# Shaping a nanobody against a YlbF family regulator

Let's begin with a tyrosine. It sits on a helix of our target, a YlbF family regulator, in a mostly helical patch that also holds phenylalanines, small alanines and several acidic residues.

Here is the target: MNTVVKLDKQIIMHKMQELCSLLLQDEGYKEMRDMIDQFAADEQATTQYEKFMEKHQALEEKERQNIELLASEIQVYEEEERALYDHPLIRRFIYAQREFSQLHQQISHYFTKSVELNRLPESNELGKKACGCGGSCSGSH

And here is our starting nanobody: QLQLVESGGGLVQAGGSMRLSCAASRNFLPFWEGWHRQAPGKQRELVAKIVGIRIYYADSVKGRFTISRDNTKNTVYLQMNSLKVEDTAVYYCAAGSFDDISFYWGQGTQVTVSS

The two are predicted to dock like this:
Amino acid sequence: MNTVVKLDKQIIMHKMQELCSLLLQDEGYKEMRDMIDQFAADEQATTQYEKFMEKHQALEEKERQNIELLASEIQVYEEEERALYDHPLIRRFIYAQREFSQLHQQISHYFTKSVELNRLPESNELGKKACGCGGSCSGSH
Amino acid sequence: QLQLVESGGGLVQAGGSMRLSCAASRNFLPFWEGWHRQAPGKQRELVAKIVGIRIYYADSVKGRFTISRDNTKNTVYLQMNSLKVEDTAVYYCAAGSFDDISFYWGQGTQVTVSS
């Protein structure tokens, strides 16, 4: 067989550019980007967040080693976690980052499902991955 | 999983220069990127970071260090000039990603400045 079939990427990539342009112009996007930028520029906020994440990783390591956590360690951890959400810059960062992550995953999933199904997915087919994923695949019915 | 890998560290004479590079193991969506350092017996401290179009430096390195990003290579650099013995430390690159809440840290590269 000597015929090479190629995908015409030019039109697809042009549509991708249009999609990204719509995202960058969206007022909600601009607001959430500003939330992330304000957090990232604030030394106190980023330091507080990073120190909590280091403690989180340390406690996870103890659990992996089957080291019992003291009740006082758990209480301090939960208080510090709550303090993150009481911090305006940290709370807004977590919200904005989660929204971007969800959008990215939705776009990626739409592409994957279209190829898997060999047709555009219906809206009820986009809420879940194909069966074999952890927990959220089942549909609960 | 996503890893940040530093390169370019080593031994250098005081007054000399050195350039560090930070490359990601795969594509990701950074919202900030930067360098921290930790000297023996000291706490880890920010050296420089890029947030969007803004760049921030620690006072101790202003005018001597320059952070930059090559968007075509997806690589962040730290140019260190007029090095002092006090700059001796393990240098870590770090980044925050739009894809999750976690920060990513490299394993670190040793920079030793001899007098």

The structures and binding outcomes we discuss all come from computational prediction rather than measurement. Residues are numbered sequentially along each chain, not by an antibody scheme. Every mutation is made in the nanobody, whose binding loops are CDR1, CDR2 and CDR3, and each design is built from and compared with the best design so far. At the outset, the nanobody cannot be placed reliably on the target.

## Phe31→Thr and Phe98→Arg

We first pair Phe31→Thr in CDR1 with Phe98→Arg in CDR3, and predicted affinity decreases. Two aromatic rings give way to polar groups, but neither version docks convincingly, so contacts cannot tell us why. We keep the starting design.

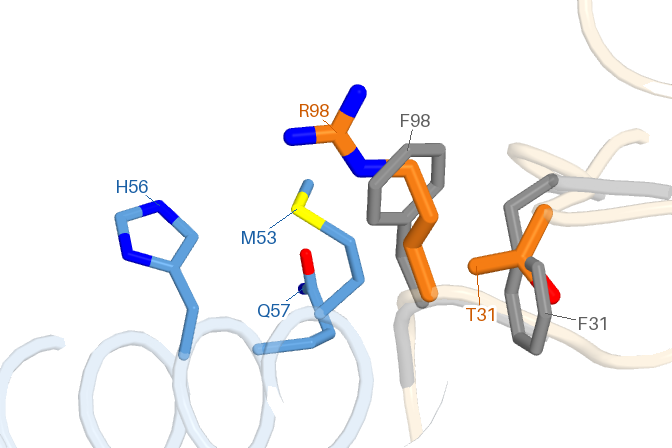
Phe31→Thr and Phe98→Arg near target Met53, His56 and Gln57, with the old binder laid onto the new pose, old side chains gray, new ones orange and target residues blue. Dashes in these pictures mark polar contacts in a single prediction; some don't hold up in repeat predictions, and the text doesn't count them.

## Gly96→Leu

Gly96→Leu, in CDR3, is predicted to be damaging. Leucine adds bulk and restricts the backbone, though without a dependable pose that explanation remains a guess. The glycine stays.

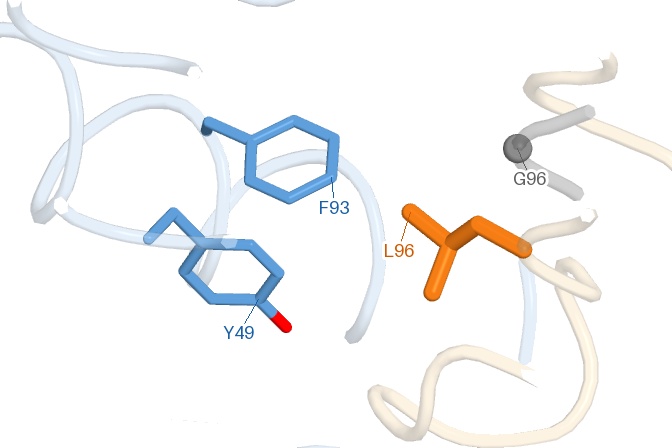
Gly96→Leu, with target Tyr49 and Phe93.

## Tyr56→Phe

Moving to CDR2, Tyr56→Phe is predicted to be tolerated. The ring, now without its hydroxyl, is modelled against target Ala41, but that brings no clear benefit, and we retain the tyrosine.

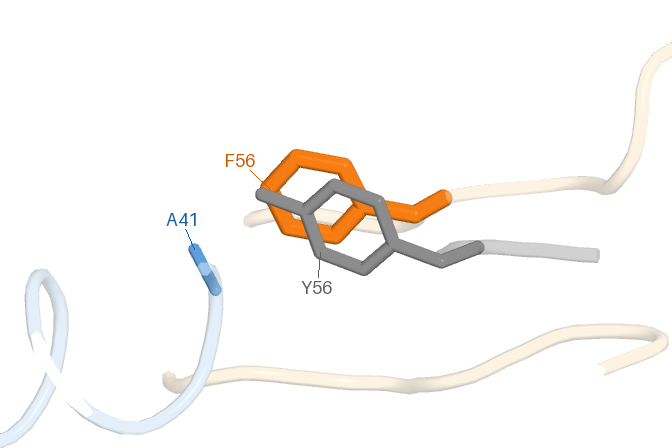
Tyr56→Phe beside target Ala41.

## Ile101→Gly and Ser102→Arg

Together, Ile101→Gly and Ser102→Arg in CDR3 are predicted to stabilize the complex. We now have a credible pose. The backbone of Gly101 hydrogen-bonds to target Tyr49, our opening tyrosine, while Arg102 lies against target Met53 and forms a salt bridge with target Glu60.

Glycine may let the loop approach closely, and arginine offers both a long stem for packing and a positive tip. We cannot divide the credit between them. Both carry forward in the best design so far.

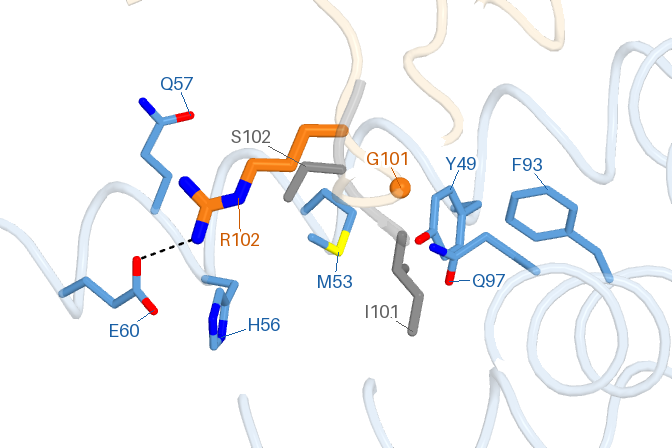
Ile101→Gly and Ser102→Arg, with target residues including Tyr49, Met53 and Glu60.

## Lys49→Tyr and Val51→Tyr

With Lys49→Tyr and Val51→Tyr in CDR2, predicted affinity decreases sharply. The nanobody's Lys49 normally hydrogen-bonds to the backbone of target Ala40 and Ala41, and its Val51 rests on target Asp37 and Ala40. The variant has no reliable placement, perhaps because two large rings crowd this close approach. We discard both.

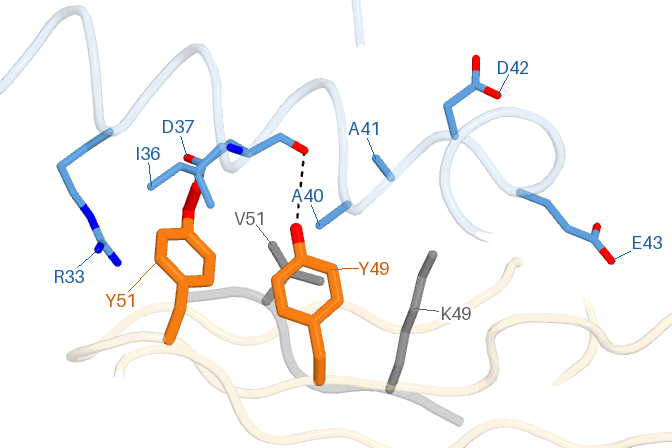
Lys49→Tyr and Val51→Tyr around target Asp37, Ala40, Ala41 and Glu43.

## Phe98→Asp

Phe98→Asp is predicted to destabilize the complex severely. This CDR3 phenylalanine contacts target Ile36, Gln97 and Phe100, and its backbone hydrogen-bonds to that glutamine. With aspartate, the docking becomes uncertain. Burying a charge against a largely nonpolar patch is probably costly, so we set this design aside.

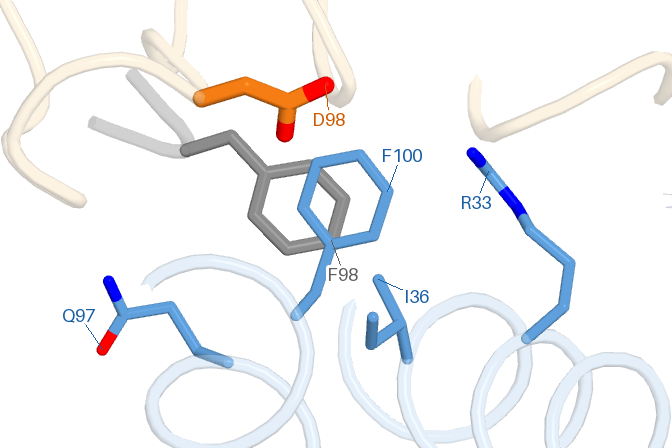
Phe98→Asp laid onto the earlier pose, with target Arg33, Ile36, Gln97 and Phe100.

## Trp32→Phe and Phe103→Asn

Combining Trp32→Phe in CDR1 with Phe103→Asn in CDR3 is predicted to be highly damaging. Beforehand, Trp32 touches target Ala40 and Phe103 leans on target Tyr49 and Glu50; afterward, no trustworthy pose remains. Small, polar asparagine may be a poor substitute for that packing, although either mutation could be responsible. Neither is kept.

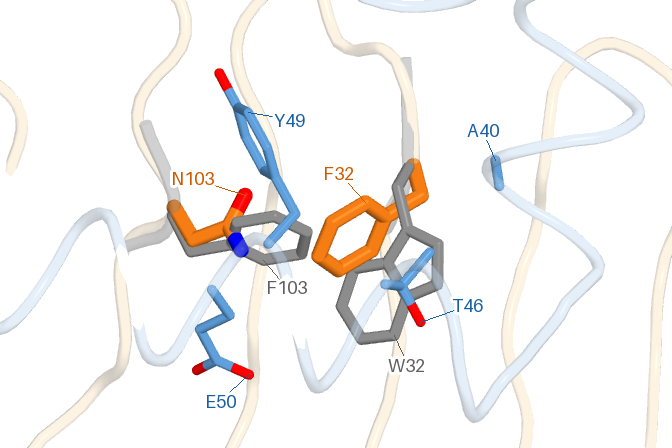
Trp32→Phe and Phe103→Asn laid onto the earlier pose, with target Ala40, Thr46, Tyr49 and Glu50.

## Trp32→Met and Val51→Asn

Now take Trp32→Met with Val51→Asn: predicted affinity is essentially unchanged. Position 32 trades its contact with target Ala40 for target Thr46 and Glu50. Position 51 leaves target Asp37, still touches Ala40, and gains packing and a hydrogen bond with Thr46. The gains seem to balance the losses, and the best design so far stands.

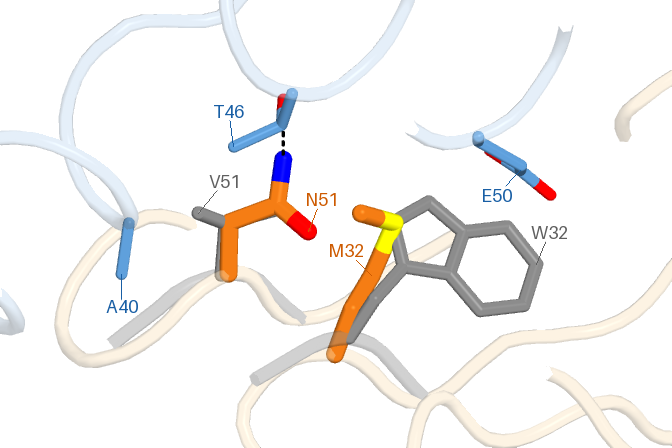
Trp32→Met and Val51→Asn near target Ala40, Thr46 and Glu50, with the old binder laid onto the new pose.

## Tyr56→Lys and Phe103→Leu

The pair Tyr56→Lys and Phe103→Leu is predicted to be tolerated. Position 56 exchanges packing against target Ala41 for a salt bridge with target Glu43. Leu103 loses the target's Tyr49, keeps Glu50, reaches Met53 and Glu54, and makes a backbone hydrogen bond to Gln57.

The whole pose shifts, too. The nanobody's Phe31, Trp32 and Arg54 gain contacts, while its Lys49 loses the hydrogen bond to target Ala40. This looks like a different fit of similar quality, and we do not adopt it.

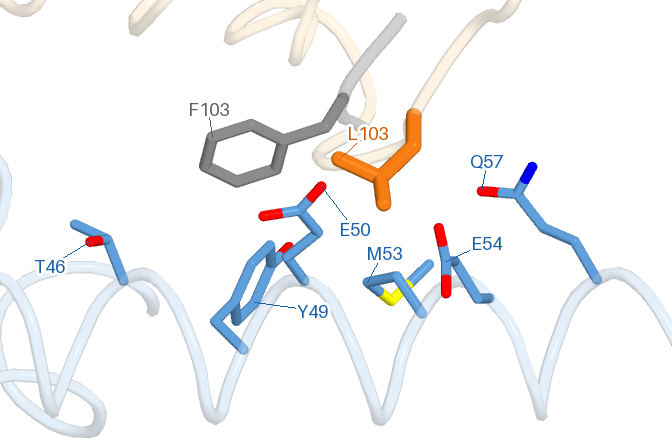
Phe103→Leu among target Tyr49, Glu50, Met53, Glu54 and Gln57.

## Arg102→Gly and Phe103→Arg

Arg102→Gly with Phe103→Arg is predicted to destabilize the complex greatly. In effect, the arginine moves one place along CDR3. That removes both the side chain paired with target Glu60 and the ring against target Tyr49, and the pose becomes unreliable. A positive charge somewhere in the loop apparently isn't enough, so we keep the earlier arrangement.

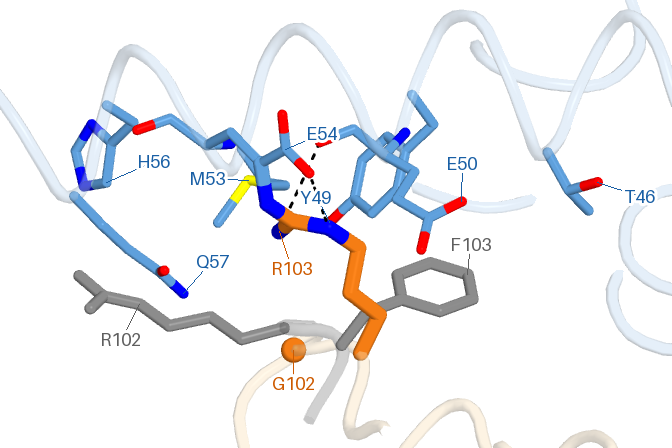
Arg102→Gly and Phe103→Arg, with target Tyr49, Glu50, Met53 and Gln57.

## Phe31→Ser and Asp99→Thr

Predicted affinity decreases steeply for Phe31→Ser with Asp99→Thr. Phe31 sits against a hydrophobic cluster of target Ile36, Phe39 and Phe93, whereas Asp99 in CDR3 only grazes target Gln97 and Ser101. The variant no longer docks convincingly, and we drop it. Losing the ring is the likelier cause, though this pair cannot prove that.

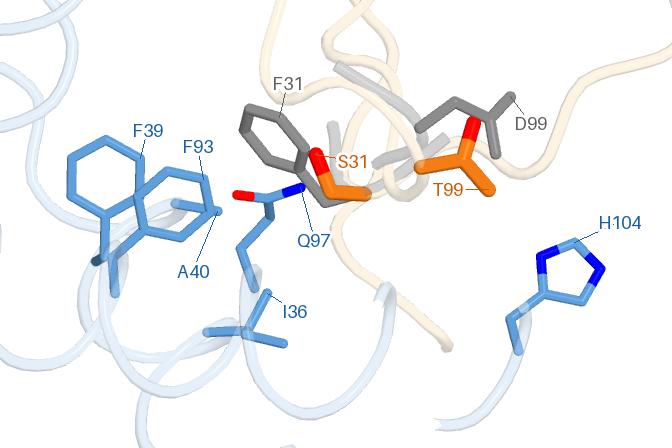
Phe31→Ser and Asp99→Thr laid onto the earlier pose, with target Ile36, Phe39, Phe93 and Gln97.

## Phe31→Leu

On its own, Phe31→Leu is predicted to be tolerated. Leucine retains only target Phe93 from that cluster, but the nanobody's Phe103 picks up target Phe39 and Thr46, which may compensate. With no net gain, Phe31 stays.

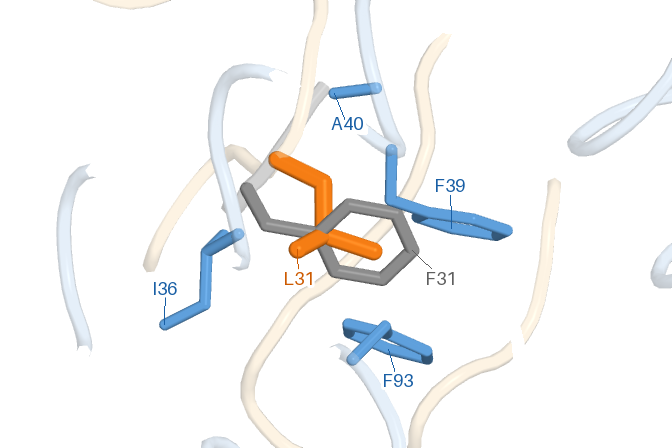
Phe31→Leu beside target Ile36, Phe39, Ala40 and Phe93.

## Phe98→His

Phe98→His is predicted to be damaging. Phenylalanine's contacts with target Ile36, Gln97 and Phe100 give way to an uncertain placement. Histidine is aromatic but more polar, suggesting that a ring alone does not satisfy this patch. We leave it behind.

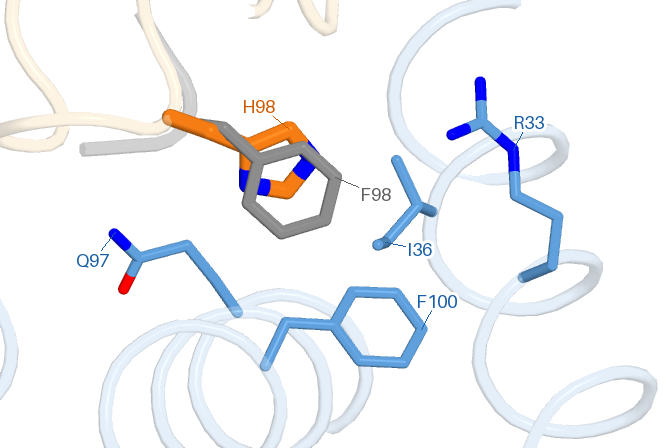
Phe98→His, with target Arg33, Ile36, Gln97 and Phe100.

## Lys49→Val and Gly52→Glu

Back in CDR2, Lys49→Val and Gly52→Glu are predicted to destabilize the complex strongly. No dependable pose survives. Valine cannot make lysine's side-chain hydrogen bonds to the target backbone. And where Gly52 just brushes target Arg33 and Asp37, glutamate might crowd the surface or repel the aspartate. Either could matter, and neither carries forward.

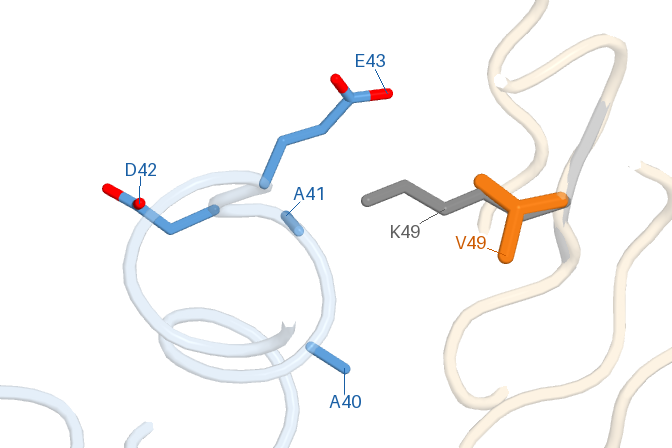
Lys49→Val laid onto the earlier pose, with target Ala40, Ala41, Asp42 and Glu43.

## Phe98→Val

With Phe98→Val, predicted affinity increases. Valine keeps the backbone hydrogen bond to target Gln97 and the contact with target Phe100, while giving up packing against Ile36 and Gln97. The contacts alone don't explain the gain; perhaps a compact nonpolar side chain is easier to accommodate. This becomes the best design so far.

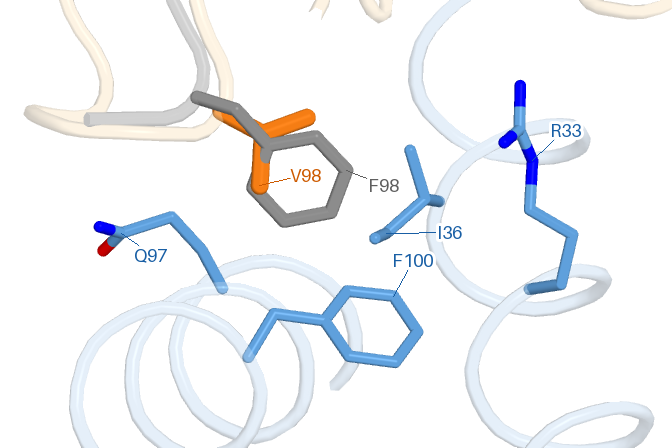
Phe98→Val near target Arg33, Ile36, Gln97 and Phe100.

## Trp32→Val and Val98→Leu

Adding Trp32→Val and Val98→Leu is predicted to be advantageous. Leu98 restores packing with the target's Ile36 and Gln97 while keeping the Phe100 contact and the backbone hydrogen bond. Val32 scarcely reaches target Ala40, which the nanobody's Phe31 now contacts. Better filling by leucine, room freed by removing tryptophan, or both could account for the result. We keep both mutations.

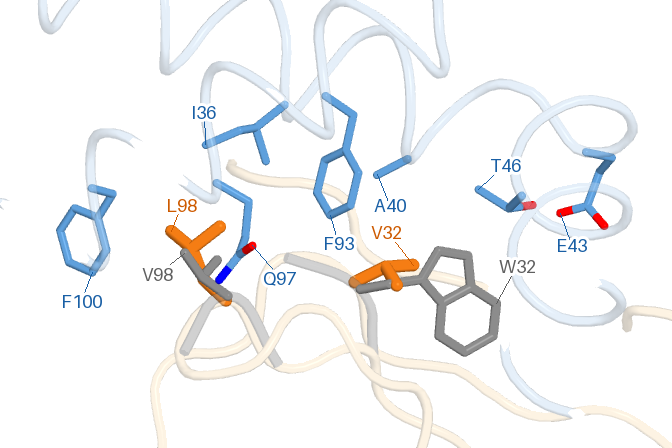
Trp32→Val and Val98→Leu, with target Ile36, Ala40, Gln97 and Phe100.

## Trp32→Val, Phe98→Leu, Ile101→Gly and Ser102→Arg together

These four mutations give our best design overall. Its predicted affinity is far above that of the start, although confidence in the modelled interface is only moderate.

Here is its sequence: QLQLVESGGGLVQAGGSMRLSCAASRNFLPFVEGWHRQAPGKQRELVAKIVGIRIYYADSVKGRFTISRDNTKNTVYLQMNSLKVEDTAVYYCAAGSLDDGRFYWGQGTQVTVSS

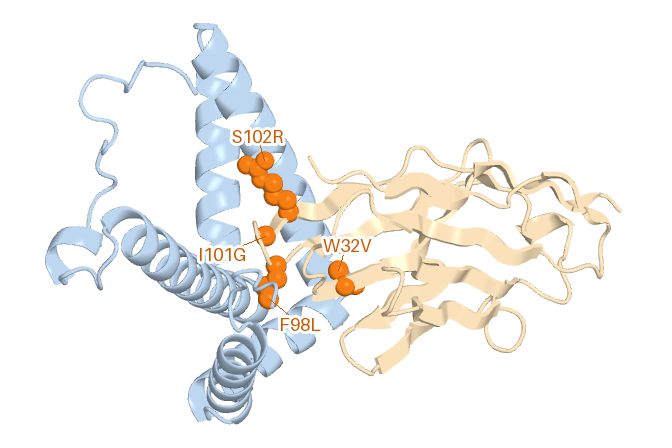
The whole final complex, with the target pale blue, the binder pale orange and side chains that differ from the start as orange spheres.

So what does this target want from a binder? The predictions favor nonpolar side chains on its hydrophobic surfaces. At nanobody position 98, facing target Ile36 and Phe100, that means valine or leucine, with leucine tested only alongside Val32. At position 31, facing target Phe93, phenylalanine or leucine serves.

Around the target's Tyr49, they favor the nanobody's Gly101 and Arg102 as a pair, supplying a backbone hydrogen bond and a charge to meet target Glu60. Beside them, position 103 appears to need a hydrophobic residue such as phenylalanine.

In CDR2, they favor keeping Lys49, which in the final model bonds to the target backbone and forms a salt bridge with target Glu43. The nanobody's Val51 and Tyr56 add packing but seem more open to change, as does position 32. Framework Leu46 and Trp105, never varied, meet target Glu43 and Glu50, respectively.

The clearest thing to avoid is a polar or charged residue at position 98. Less certainly, because those mutations come in pairs, the predictions also disfavor polar replacements at 31 and 103, losing Lys49 or Arg102, and bulky side chains at 51 or 52.